# Nanobody substitutions against 2'-deoxynucleoside 5'-phosphate N-hydrolase 1

Target: MKIYVCHSSGFDFRKELYEPIRNSFLNTKHEFIFPHEKSNEVFNSKEVIPTCDLVIAEISYPSTGLGIELGWANKDKKRIVLIYRKGSKVSRSLRIVSNDFTEYSNEKDLIKKLESALK

Starting nanobody, numbered sequentially along the chain: QVQLVESGGGLVQAGGSLRLSCAASGFDFSGYAMAWYRQAPGKEREWVAAIIGRTGLTKYADSVKGRFTISRDNAKNTVYLQMNSLKPEDTAVYYCYVRIYRAYWGQGTQVTVSA

Predicted structure:
Amino acid sequence: MKIYVCHSSGFDFRKELYEPIRNSFLNTKHEFIFPHEKSNEVFNSKEVIPTCDLVIAEISYPSTGLGIELGWANKDKKRIVLIYRKGSKVSRSLRIVSNDFTEYSNEKDLIKKLESALK
Amino acid sequence: QVQLVESGGGLVQAGGSLRLSCAASGFDFSGYAMAWYRQAPGKEREWVAAIIGRTGLTKYADSVKGRFTISRDNAKNTVYLQMNSLKPEDTAVYYCYVRIYRAYWGQGTQVTVSA
């Protein structure tokens, strides 16, 4: 599958999200697109999201940019998996774009939950 | 520049063994999961085995489980596929694979298993 991963900049997303996925079995079977892997420049997700099979959104940290990307994914009728860290305060209004709320507790559990969701 | 170079393919009789090697360069080898794929004539490329860089954990397709062993040597930047108890249906071009920000494939190495 071709999978777009969106998130806020409010955490160390390279270490906490990108690296765990790149060093997982999922990375050998799926095409993950990370907006800030190659550079910190503004990523044109509006053009990329329509080409993807699925969107994964890390929603532990709210941001305007994340909300915009979810709006685009929802309008394009993409399947959206919402992932969040245990104990984070997540916006339940996101049920408008997806009912798939998946909690994770740590890096190992993140990958386990993604493996289950991507079956 | 990322490079993957496979070697070790050849012709072998059923029940025999081969060991494939994939020399990797141009990226942080230990930071990425790597895999072997294979493609038989007229078939789609199929995932065979994978190994995680940090933990060394392995996973196998059901068709090769118990017969094939993937391993890696981070000091040599090399991934191996030990193939035992080979069957004619294992005949394929075998490809080394990694995804960094995009897919990188080796050129492939032919494995042919005769009855």
């Amino acid at each position: 599958m071709k999978i777009y991963v969106c998130h806020s900049s409010g955490f160390d997303f390279r270490k906490e999200l990108y690296e765990p996925i790149r060093n997982s079995f999922l990375n050998t079977k799926h095409e993950f697109i990370f907006p800030h892997e190659k550079s910190n420049e503004v990523f044109n997700s509006k053009e990329v999201i329509p080409t993807c099979d699925l969107v994964i959104a890390e929603i532990s940290y709210p941001s305007t940019g994340l909300g915009i990307e979810l709006g685009w994914a929802n309008k394009d009728k993409k399947r959206i998996v919402l992932i969040y860290r245990k104990g984070s305060k997540v916006s339940r209004s996101l049920r408008i774009v997806s009912n798939d709320f998946t909690e994770y507790s740590n890096e190992k559990d993140l990958i386990k939950k993604l493996e289950s969701a991507l079956k | 520049q990322v490079q993957l170079v496979e070697s070790g393919g050849g012709l072998v009789q059923a029940g025999g063994s081969l060991r494939l090697s994939c020399a990797a360069s141009g990226f942080d080898f230990s930071g990425y999961a790597m895999a072997w794929y294979r493609q038989a004539p007229g078939k789609e490329r199929e995932w065979v085995a994978a190994i995680i860089g940090r933990t060394g954990l392995t996973k196998y397709a059901d068709s090769v489980k118990g017969r094939f062993t993937i391993s890696r040597d981070n000091a040599k930047n090399t991934v191996y596929l030990q193939m035992n108890s080979l069957k004619p249906e294992d005949t394929a071009v075998y490809y080394c694979y990694v995804r960094i920000y995009r897919a990188y494939w080796g050129q492939g190495t032919q494995v042919t298993v005769s009855a």

The structures and binding effects described here, however plausible, are computed predictions and have not been measured.

## A33L/L57F

In the A33L/L57F variant, the predicted interaction is greatly weakened relative to the starting design. Ala33 in CDR1 makes a backbone-to-backbone hydrogen bond with target Arg22 and rests against Asn23 and Ser24, while Leu57 in CDR2 meets target Phe25. With both enlarged, no reliable complex emerges. Crowding is plausible, but neither substitution is isolated, and both are dropped.

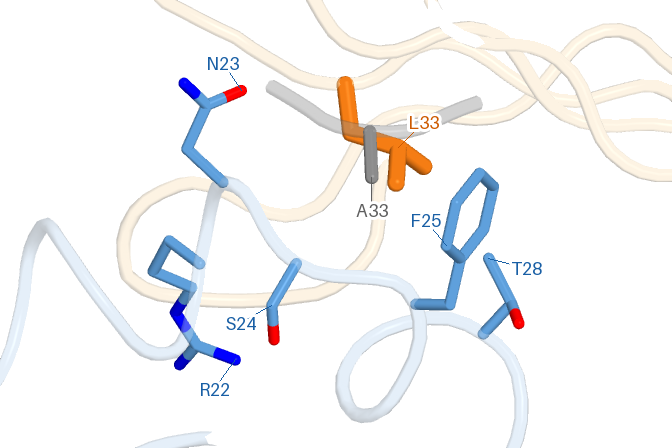
A33L near target Arg22, Asn23, Ser24, Phe25 and Thr28, with the old side chain in gray, the new one in orange and target residues in blue. Each close-up shows one of several predicted models, with close polar atoms joined by dashes; the text goes by what most predictions agree on, which may be fewer bonds.

## T58W/I100Q/Y101W

Against the best design so far, the predicted binding of T58W/I100Q/Y101W is judged about equivalent. Position 58 in CDR2 only grazes target Phe25 as either residue. In CDR3, Gln100 keeps the backbone hydrogen bond to target Arg22, and Trp101 replaces tyrosine against target Lys38. The unchanged contacts fit the result, and the starting design stays.

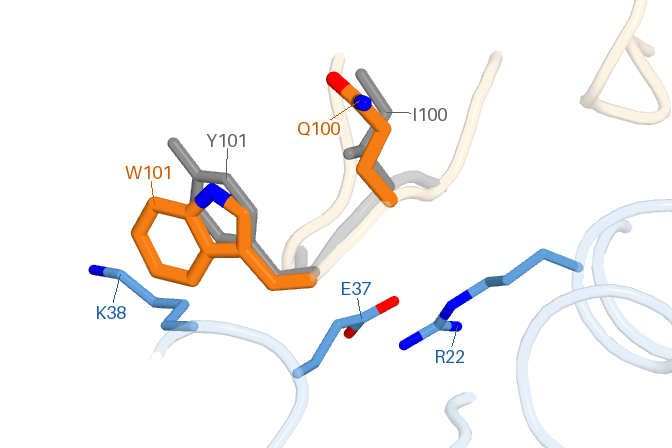
Y101W and I100Q with target Arg22, Glu37 and Lys38.

## A33Y

Consider A33Y. Relative to the best design so far, predicted affinity is sharply lowered. The binder no longer docks convincingly, so the candidate is dropped. Alanine's methyl group lets the CDR1 backbone approach target Arg22, and a tyrosine ring probably cannot fit beside target Asn23 and Ser24 without pushing that backbone away.

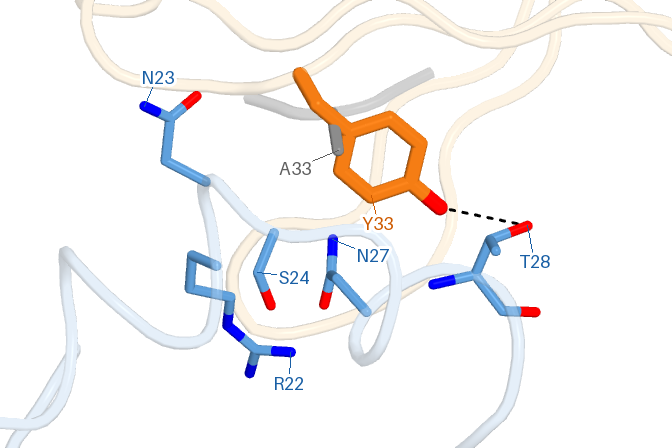
A33Y with target Arg22, Asn23, Ser24, Asn27 and Thr28.

## Y32E

With Y32E in place, the binder is expected to bind far more loosely. Tyr32 in CDR1 lies against target Arg22, and glutamate leaves the binding mode uncertain. An acid might seem a natural partner for arginine, but the broad aromatic surface apparently matters more here than opposite charge. Tyrosine is retained.

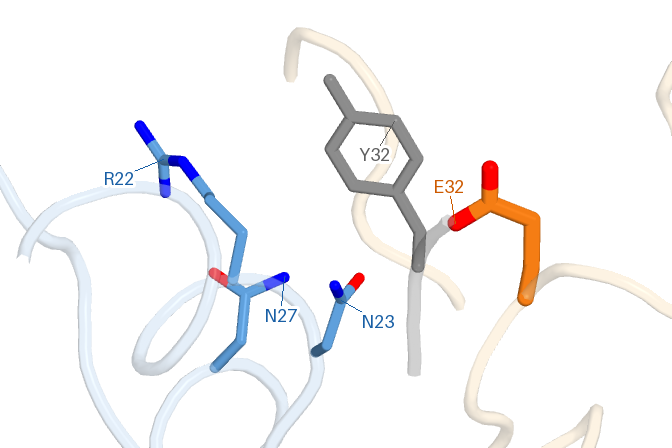
Y32E with target Arg22, Asn23 and Asn27.

## G31K/Y101L

In the G31K/Y101L variant, the modelled interaction is weakened. Binder Lys31 only brushes target Asn23, while Leu101 keeps the Lys38 contact and adds target Glu37. Binder Arg99 also settles against target Asn27. However, Ala33 loses its hydrogen bond to target Arg22 and its contacts with Asn23 and Ser24. That loss may outweigh the gains, and the pair is dropped.

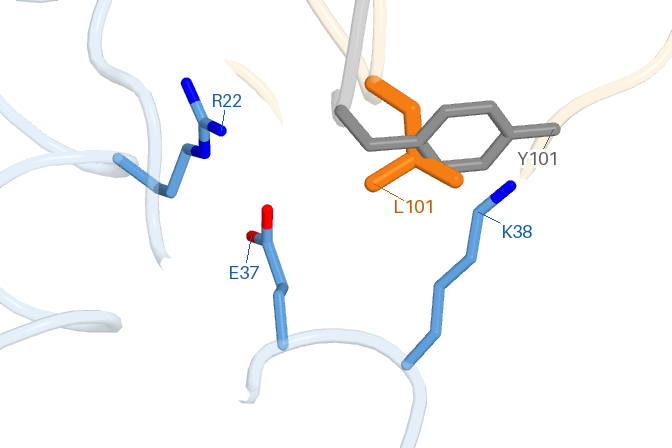
Y101L with target Arg22, Glu37 and Lys38.

## Y97S

Y97S is judged far worse in predicted binding than the best design so far. Tyr97 in CDR3 presses against target Thr28, a helix residue also contacted by binder Ala35, Tyr37, Trp47 and Ala50. With serine, no dependable binding mode is found. Removing the ring probably opens a gap in this cluster, and tyrosine stays.

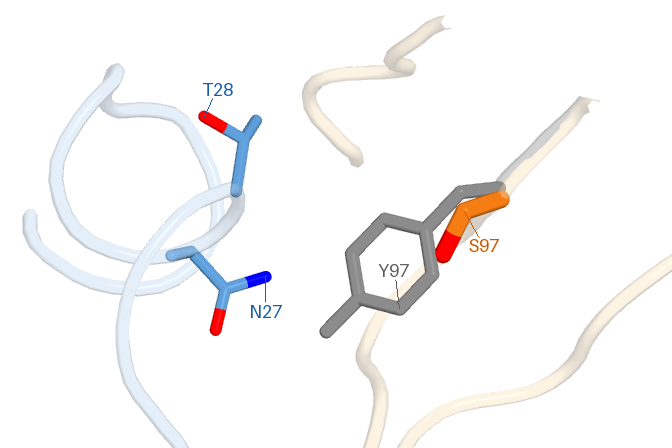
Y97S with target Asn27 and Thr28.

## Y101G

Consider Y101G, for which computed affinity is greatly lowered. Glycine gives up the contact with target Lys38 and only skims Arg22, Phe32 and Glu37. Binder Arg99 gains contact with target Asn27, but Ile100 loses its backbone hydrogen bond to target Arg22. A side chain at 101 may therefore both cover the lysine and steady CDR3. The substitution is discarded.

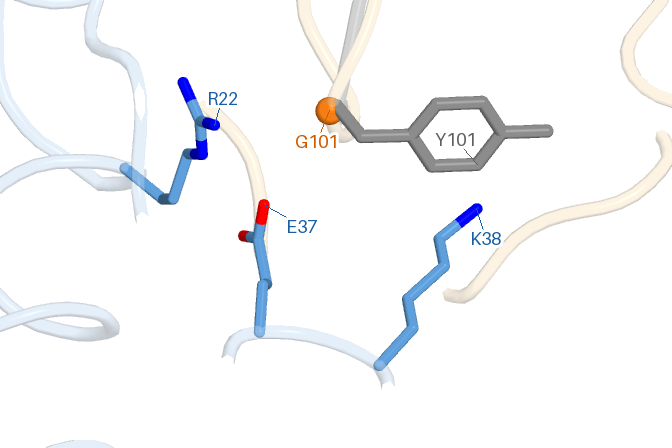
Y101G with target Arg22, Glu37 and Lys38.

## A50V/G53R/Y101F

Once A50V/G53R/Y101F is introduced, the binder is predicted to bind much more loosely. In the starting design, CDR2's Ala50 sits against target Phe25 and Thr28, the Gly53 backbone bonds to target Asn23, and Tyr101 meets target Lys38. The variant cannot be placed reliably and is dropped. Valine may crowd the alanine's site, though any of the three could be responsible.

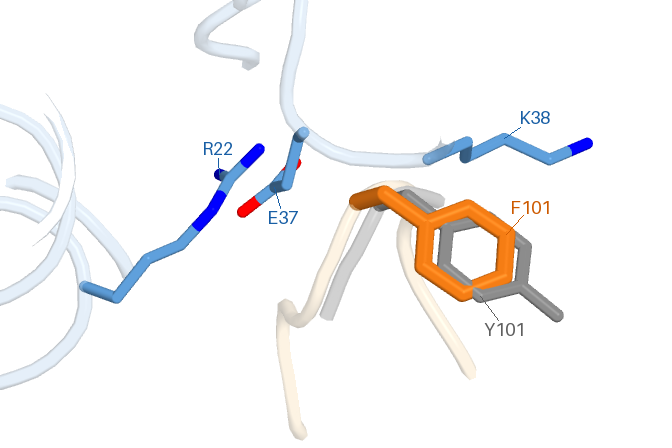
Y101F, with the variant laid onto the earlier design's pose, near target Arg22, Glu37 and Lys38.

## L57F/Y101F

In the L57F/Y101F variant, the predicted interaction is weakened. Binder Phe57 still meets target Phe25, Phe101 touches target Glu37 as well as Lys38, and Arg99 gains target Asn27. These contacts do not explain the decline, and the pair is not kept. Since Phe57 permits docking here, Leu33 becomes the likelier culprit in A33L/L57F.

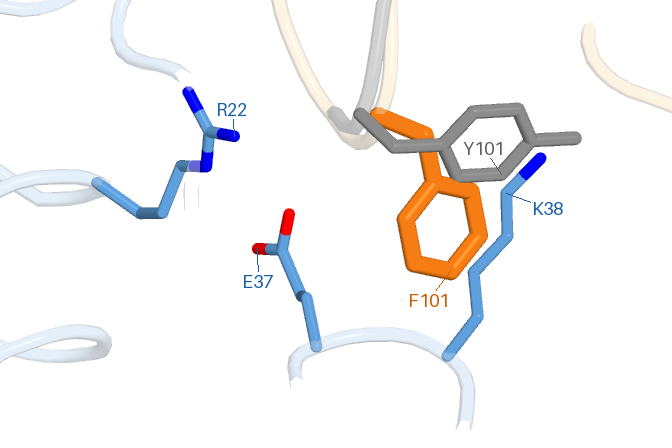
Y101F with target Arg22, Glu37 and Lys38.

## G31A/Y97W

Against the best design so far, the modelled binding of G31A/Y97W is judged far worse. Binder Gly31 has only glancing contact with target Arg22 and Asn23, whereas Tyr97 belongs to the cluster around target Thr28. The variant has no settled position on the target and is dropped. Tryptophan may overfill the site that serine underfills, although G31A could contribute.

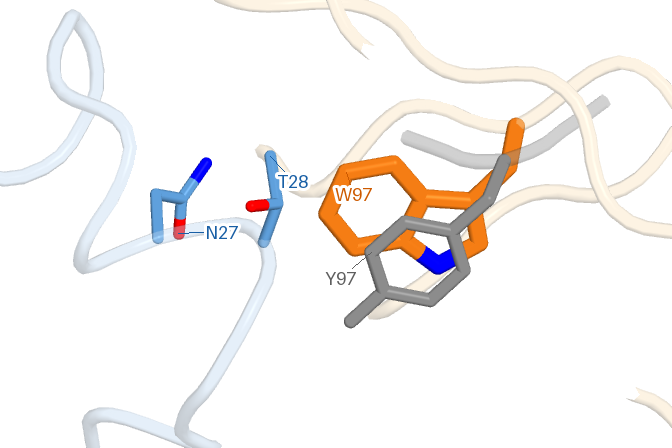
Y97W with target Asn27 and Thr28.

## G31T/A35Y/Y101E

Consider G31T/A35Y/Y101E. Expected affinity is sharply lowered, and no credible complex forms. Binder Ala35 lies directly against target Thr28, where a tyrosine would probably clash. Glu101 could in principle pair with target Lys38, but it would also be near the like-charged Glu37. These effects cannot be separated from that of G31T, and none of the three is kept.

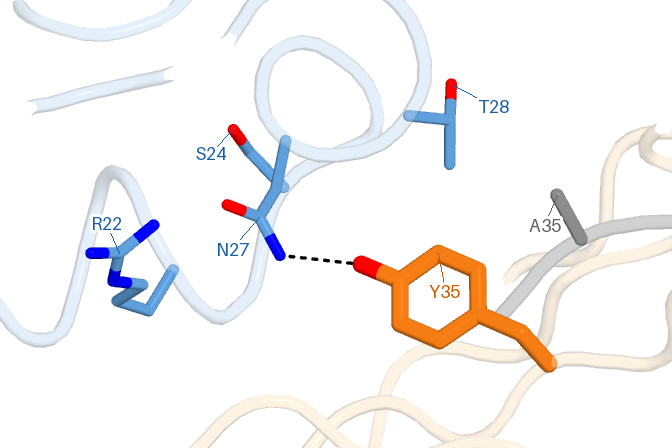
A35Y with target Arg22, Ser24, Asn27 and Thr28.

## S30H/Y32Q/A33Q

With S30H/Y32Q/A33Q, the binder is predicted to hold the target far more loosely. Binder Ser30 is only marginally in touch with target Asn23, but the glutamines remove the ring beside target Arg22 and enlarge the closely fitted Ala33. Docking becomes unreliable, consistent with the single substitutions at 32 and 33, and the candidate is dropped.

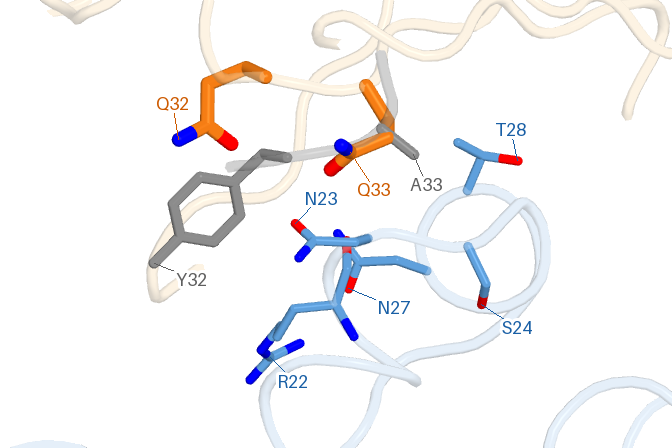
A33Q and Y32Q with target Arg22, Asn23, Ser24, Asn27 and Thr28.

## G31A/Y32N/A50L

In the G31A/Y32N/A50L variant, the computed interaction is greatly weakened. Besides adding a methyl group at the edge of CDR1, it removes the ring that meets target Arg22 and adds bulk facing target Phe25 and Thr28. Either of the latter changes might explain why no clear binding mode remains. The starting design stays.

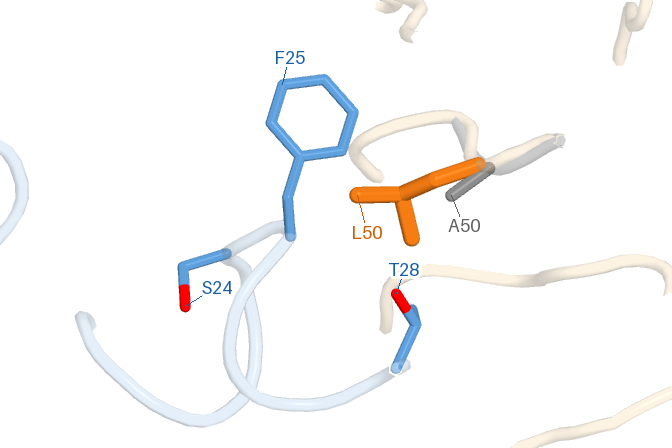
A50L, with the variant laid onto the earlier design's pose, near target Ser24, Phe25 and Thr28.

## Y32E/I100Q

Y32E/I100Q is judged far worse in predicted binding than the best design so far. Both binder positions normally engage target Arg22, through the ring at 32 and the backbone at 100. The complex is again poorly defined, and the pair is dropped. Y32E does this alone, while Gln100 was tolerated in an earlier combination, so the glutamate is the probable cause.

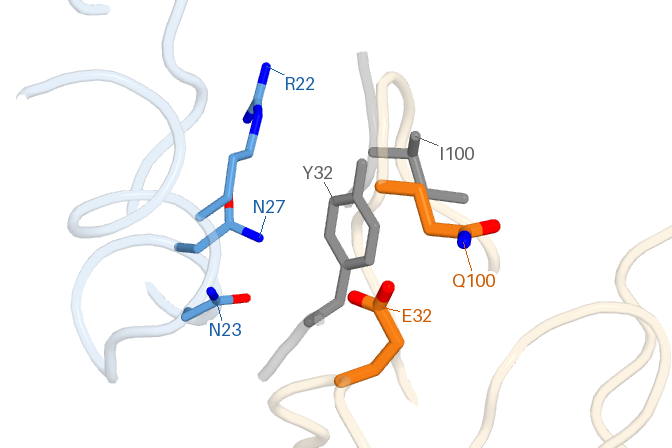
I100Q and Y32E with target Arg22, Asn23 and Asn27.

## I100M

Consider I100M. Relative to the best design so far, predicted affinity is raised. Binder Met100 makes the same backbone hydrogen bond to target Arg22 as isoleucine, so the contacts do not explain the gain. An unbranched, flexible side chain may let CDR3 settle more easily. I100M is carried forward.

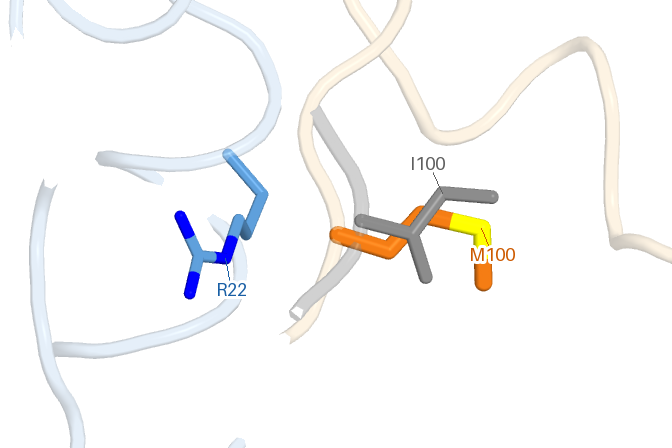
I100M with target Arg22.

## Y32L/I52V/K59Y

Once Y32L/I52V/K59Y is added to the I100M design, the binder is expected to bind more loosely. Leu32 loses target Arg22 and only grazes Asn23. In CDR2, Val52 keeps target Phe25 but no longer reaches Asn23 or Ser24, and Tyr59 meets Phe25 as lysine did. Binder Ala33 also loses its hydrogen bond to Arg22 and its neighbouring contacts. The smaller side chains may leave CDR1 poorly seated, and the set is dropped.

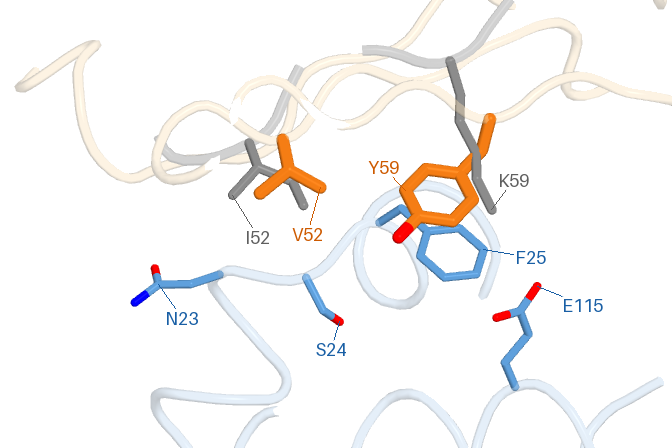
I52V and K59Y with target Asn23, Ser24, Phe25 and Glu115.

## S30D/I52N

In the S30D/I52N variant, the predicted interaction is strengthened. Binder Asp30, like serine, hardly reaches target Asn23. Asn52 gives up isoleucine's contacts with target Ser24 and Phe25 but stays against Asn23 and hydrogen-bonds to its backbone. The bond from binder Gly53 to Asn23 becomes backbone-to-backbone, and Leu57 leaves target Phe25. Binder Lys59 regains a salt bridge with target Glu115, present at the start but absent from the I100M design.

A short amide suits an exposed backbone group, making Asn52 a plausible source of the gain, though it is not tested alone. Both substitutions join I100M.

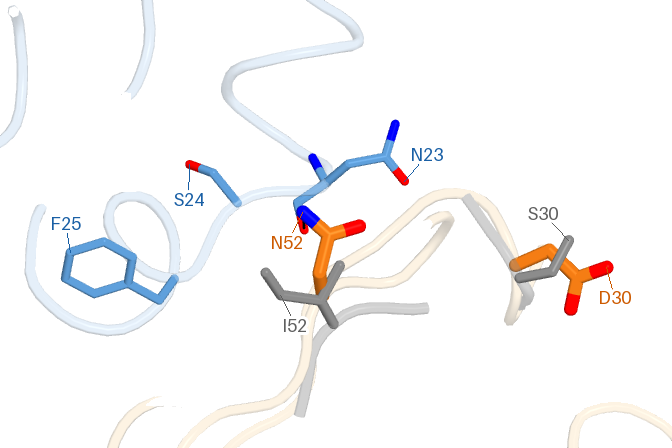
I52N and S30D with target Asn23, Ser24 and Phe25.

## G31Q/R54I/R99N

Against the best design so far, the computed binding of G31Q/R54I/R99N is judged far worse. The backbones of binder Gln31 and Ile54 and the side chain of Asn52 gain hydrogen bonds to target Asn23. Asn99 keeps the backbone bond to target Asn27 and adds bonds to that residue and to the His30 backbone.

However, the salt bridges from binder Arg54 to target Glu107 and from Arg99 to target Glu31 disappear. The extra neutral hydrogen bonds apparently cannot replace these charge pairs, and the candidate is dropped.

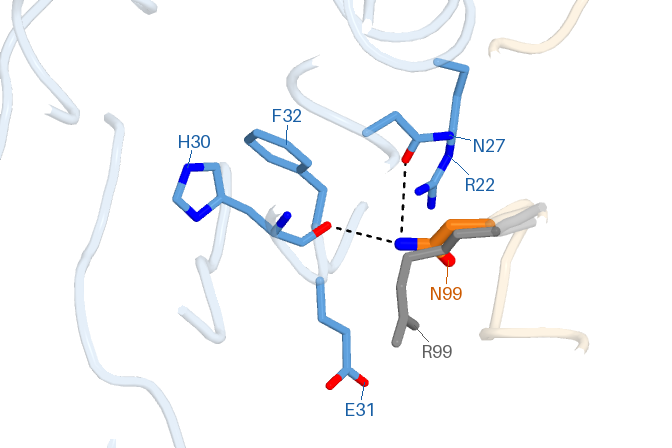
R99N with target Arg22, Asn27, His30, Glu31 and Phe32.

## G31S/G53I/Y101Q

Consider G31S/G53I/Y101Q. Relative to the best design so far, predicted affinity is raised. Binder Ser31 remains at the fringe of target Arg22 and Asn23, and Gln101 keeps the contact with target Lys38. Ile53 loses glycine's backbone bond to Asn23 and finds no steady partner, while Arg54 loses its salt bridge with target Glu107.

The contacts do not account for the improvement, though they suggest that the Arg54 bridge is dispensable. All three substitutions are kept.

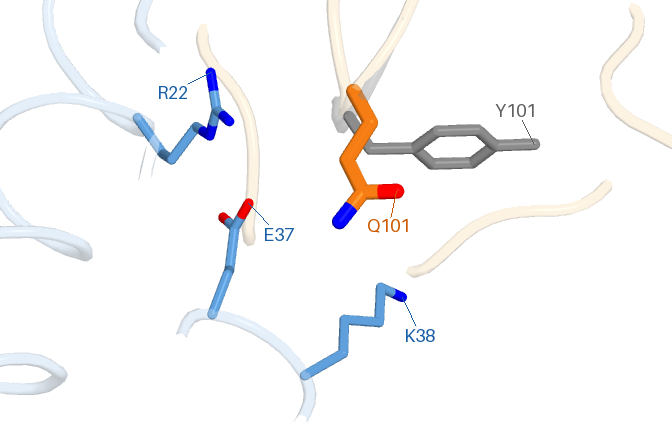
Y101Q with target Arg22, Glu37 and Lys38.

## Resulting design

The best design overall carries S30D/G31S/I52N/G53I/I100M/Y101Q. It is predicted to bind far better than the starting nanobody, with a confidently modelled interface.

Final sequence: QVQLVESGGGLVQAGGSLRLSCAASGFDFDSYAMAWYRQAPGKEREWVAAINIRTGLTKYADSVKGRFTISRDNAKNTVYLQMNSLKPEDTAVYYCYVRMQRAYWGQGTQVTVSA

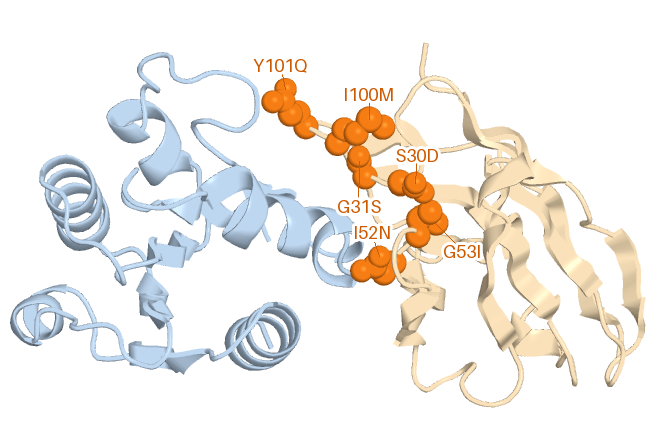
The whole final complex, with the target in pale blue, the binder in pale orange and side chains that differ from the start as orange spheres.

## What the target wants from a binder

The predictions favor a close fit along the largely helical stretch from target Arg22 to Lys29. At Arg22, they favor an aromatic ring at binder position 32, backbone hydrogen bonds from positions 33 and 100, and alanine at 33. Methionine at 100 is the only gain traced to a single substitution.

Around target Thr28, the favored arrangement keeps binder Ala35 and Ala50 small and retains Tyr97, with framework Tyr37 and Trp47 supplying hydrogen bonds. The evidence at 35 and 50 comes only from combined substitutions, and 37 and 47 are never varied.

Toward the edges, the predictions favor a short polar side chain at binder position 52 for the target Asn23 backbone, Lys59 beside target Phe25 and Glu115, and Arg99 beside target Glu31, although its salt bridge is not evident in the final model. Position 101 needs a side chain that reaches target Lys38, and glutamine serves.

The models disfavor bulk at the binder's interface alanines, replacement of Tyr32 or Tyr97, glycine at 101, and combinations that pull Ala33 away from the target. Added contacts alone are a poor guide to predicted binding on this surface.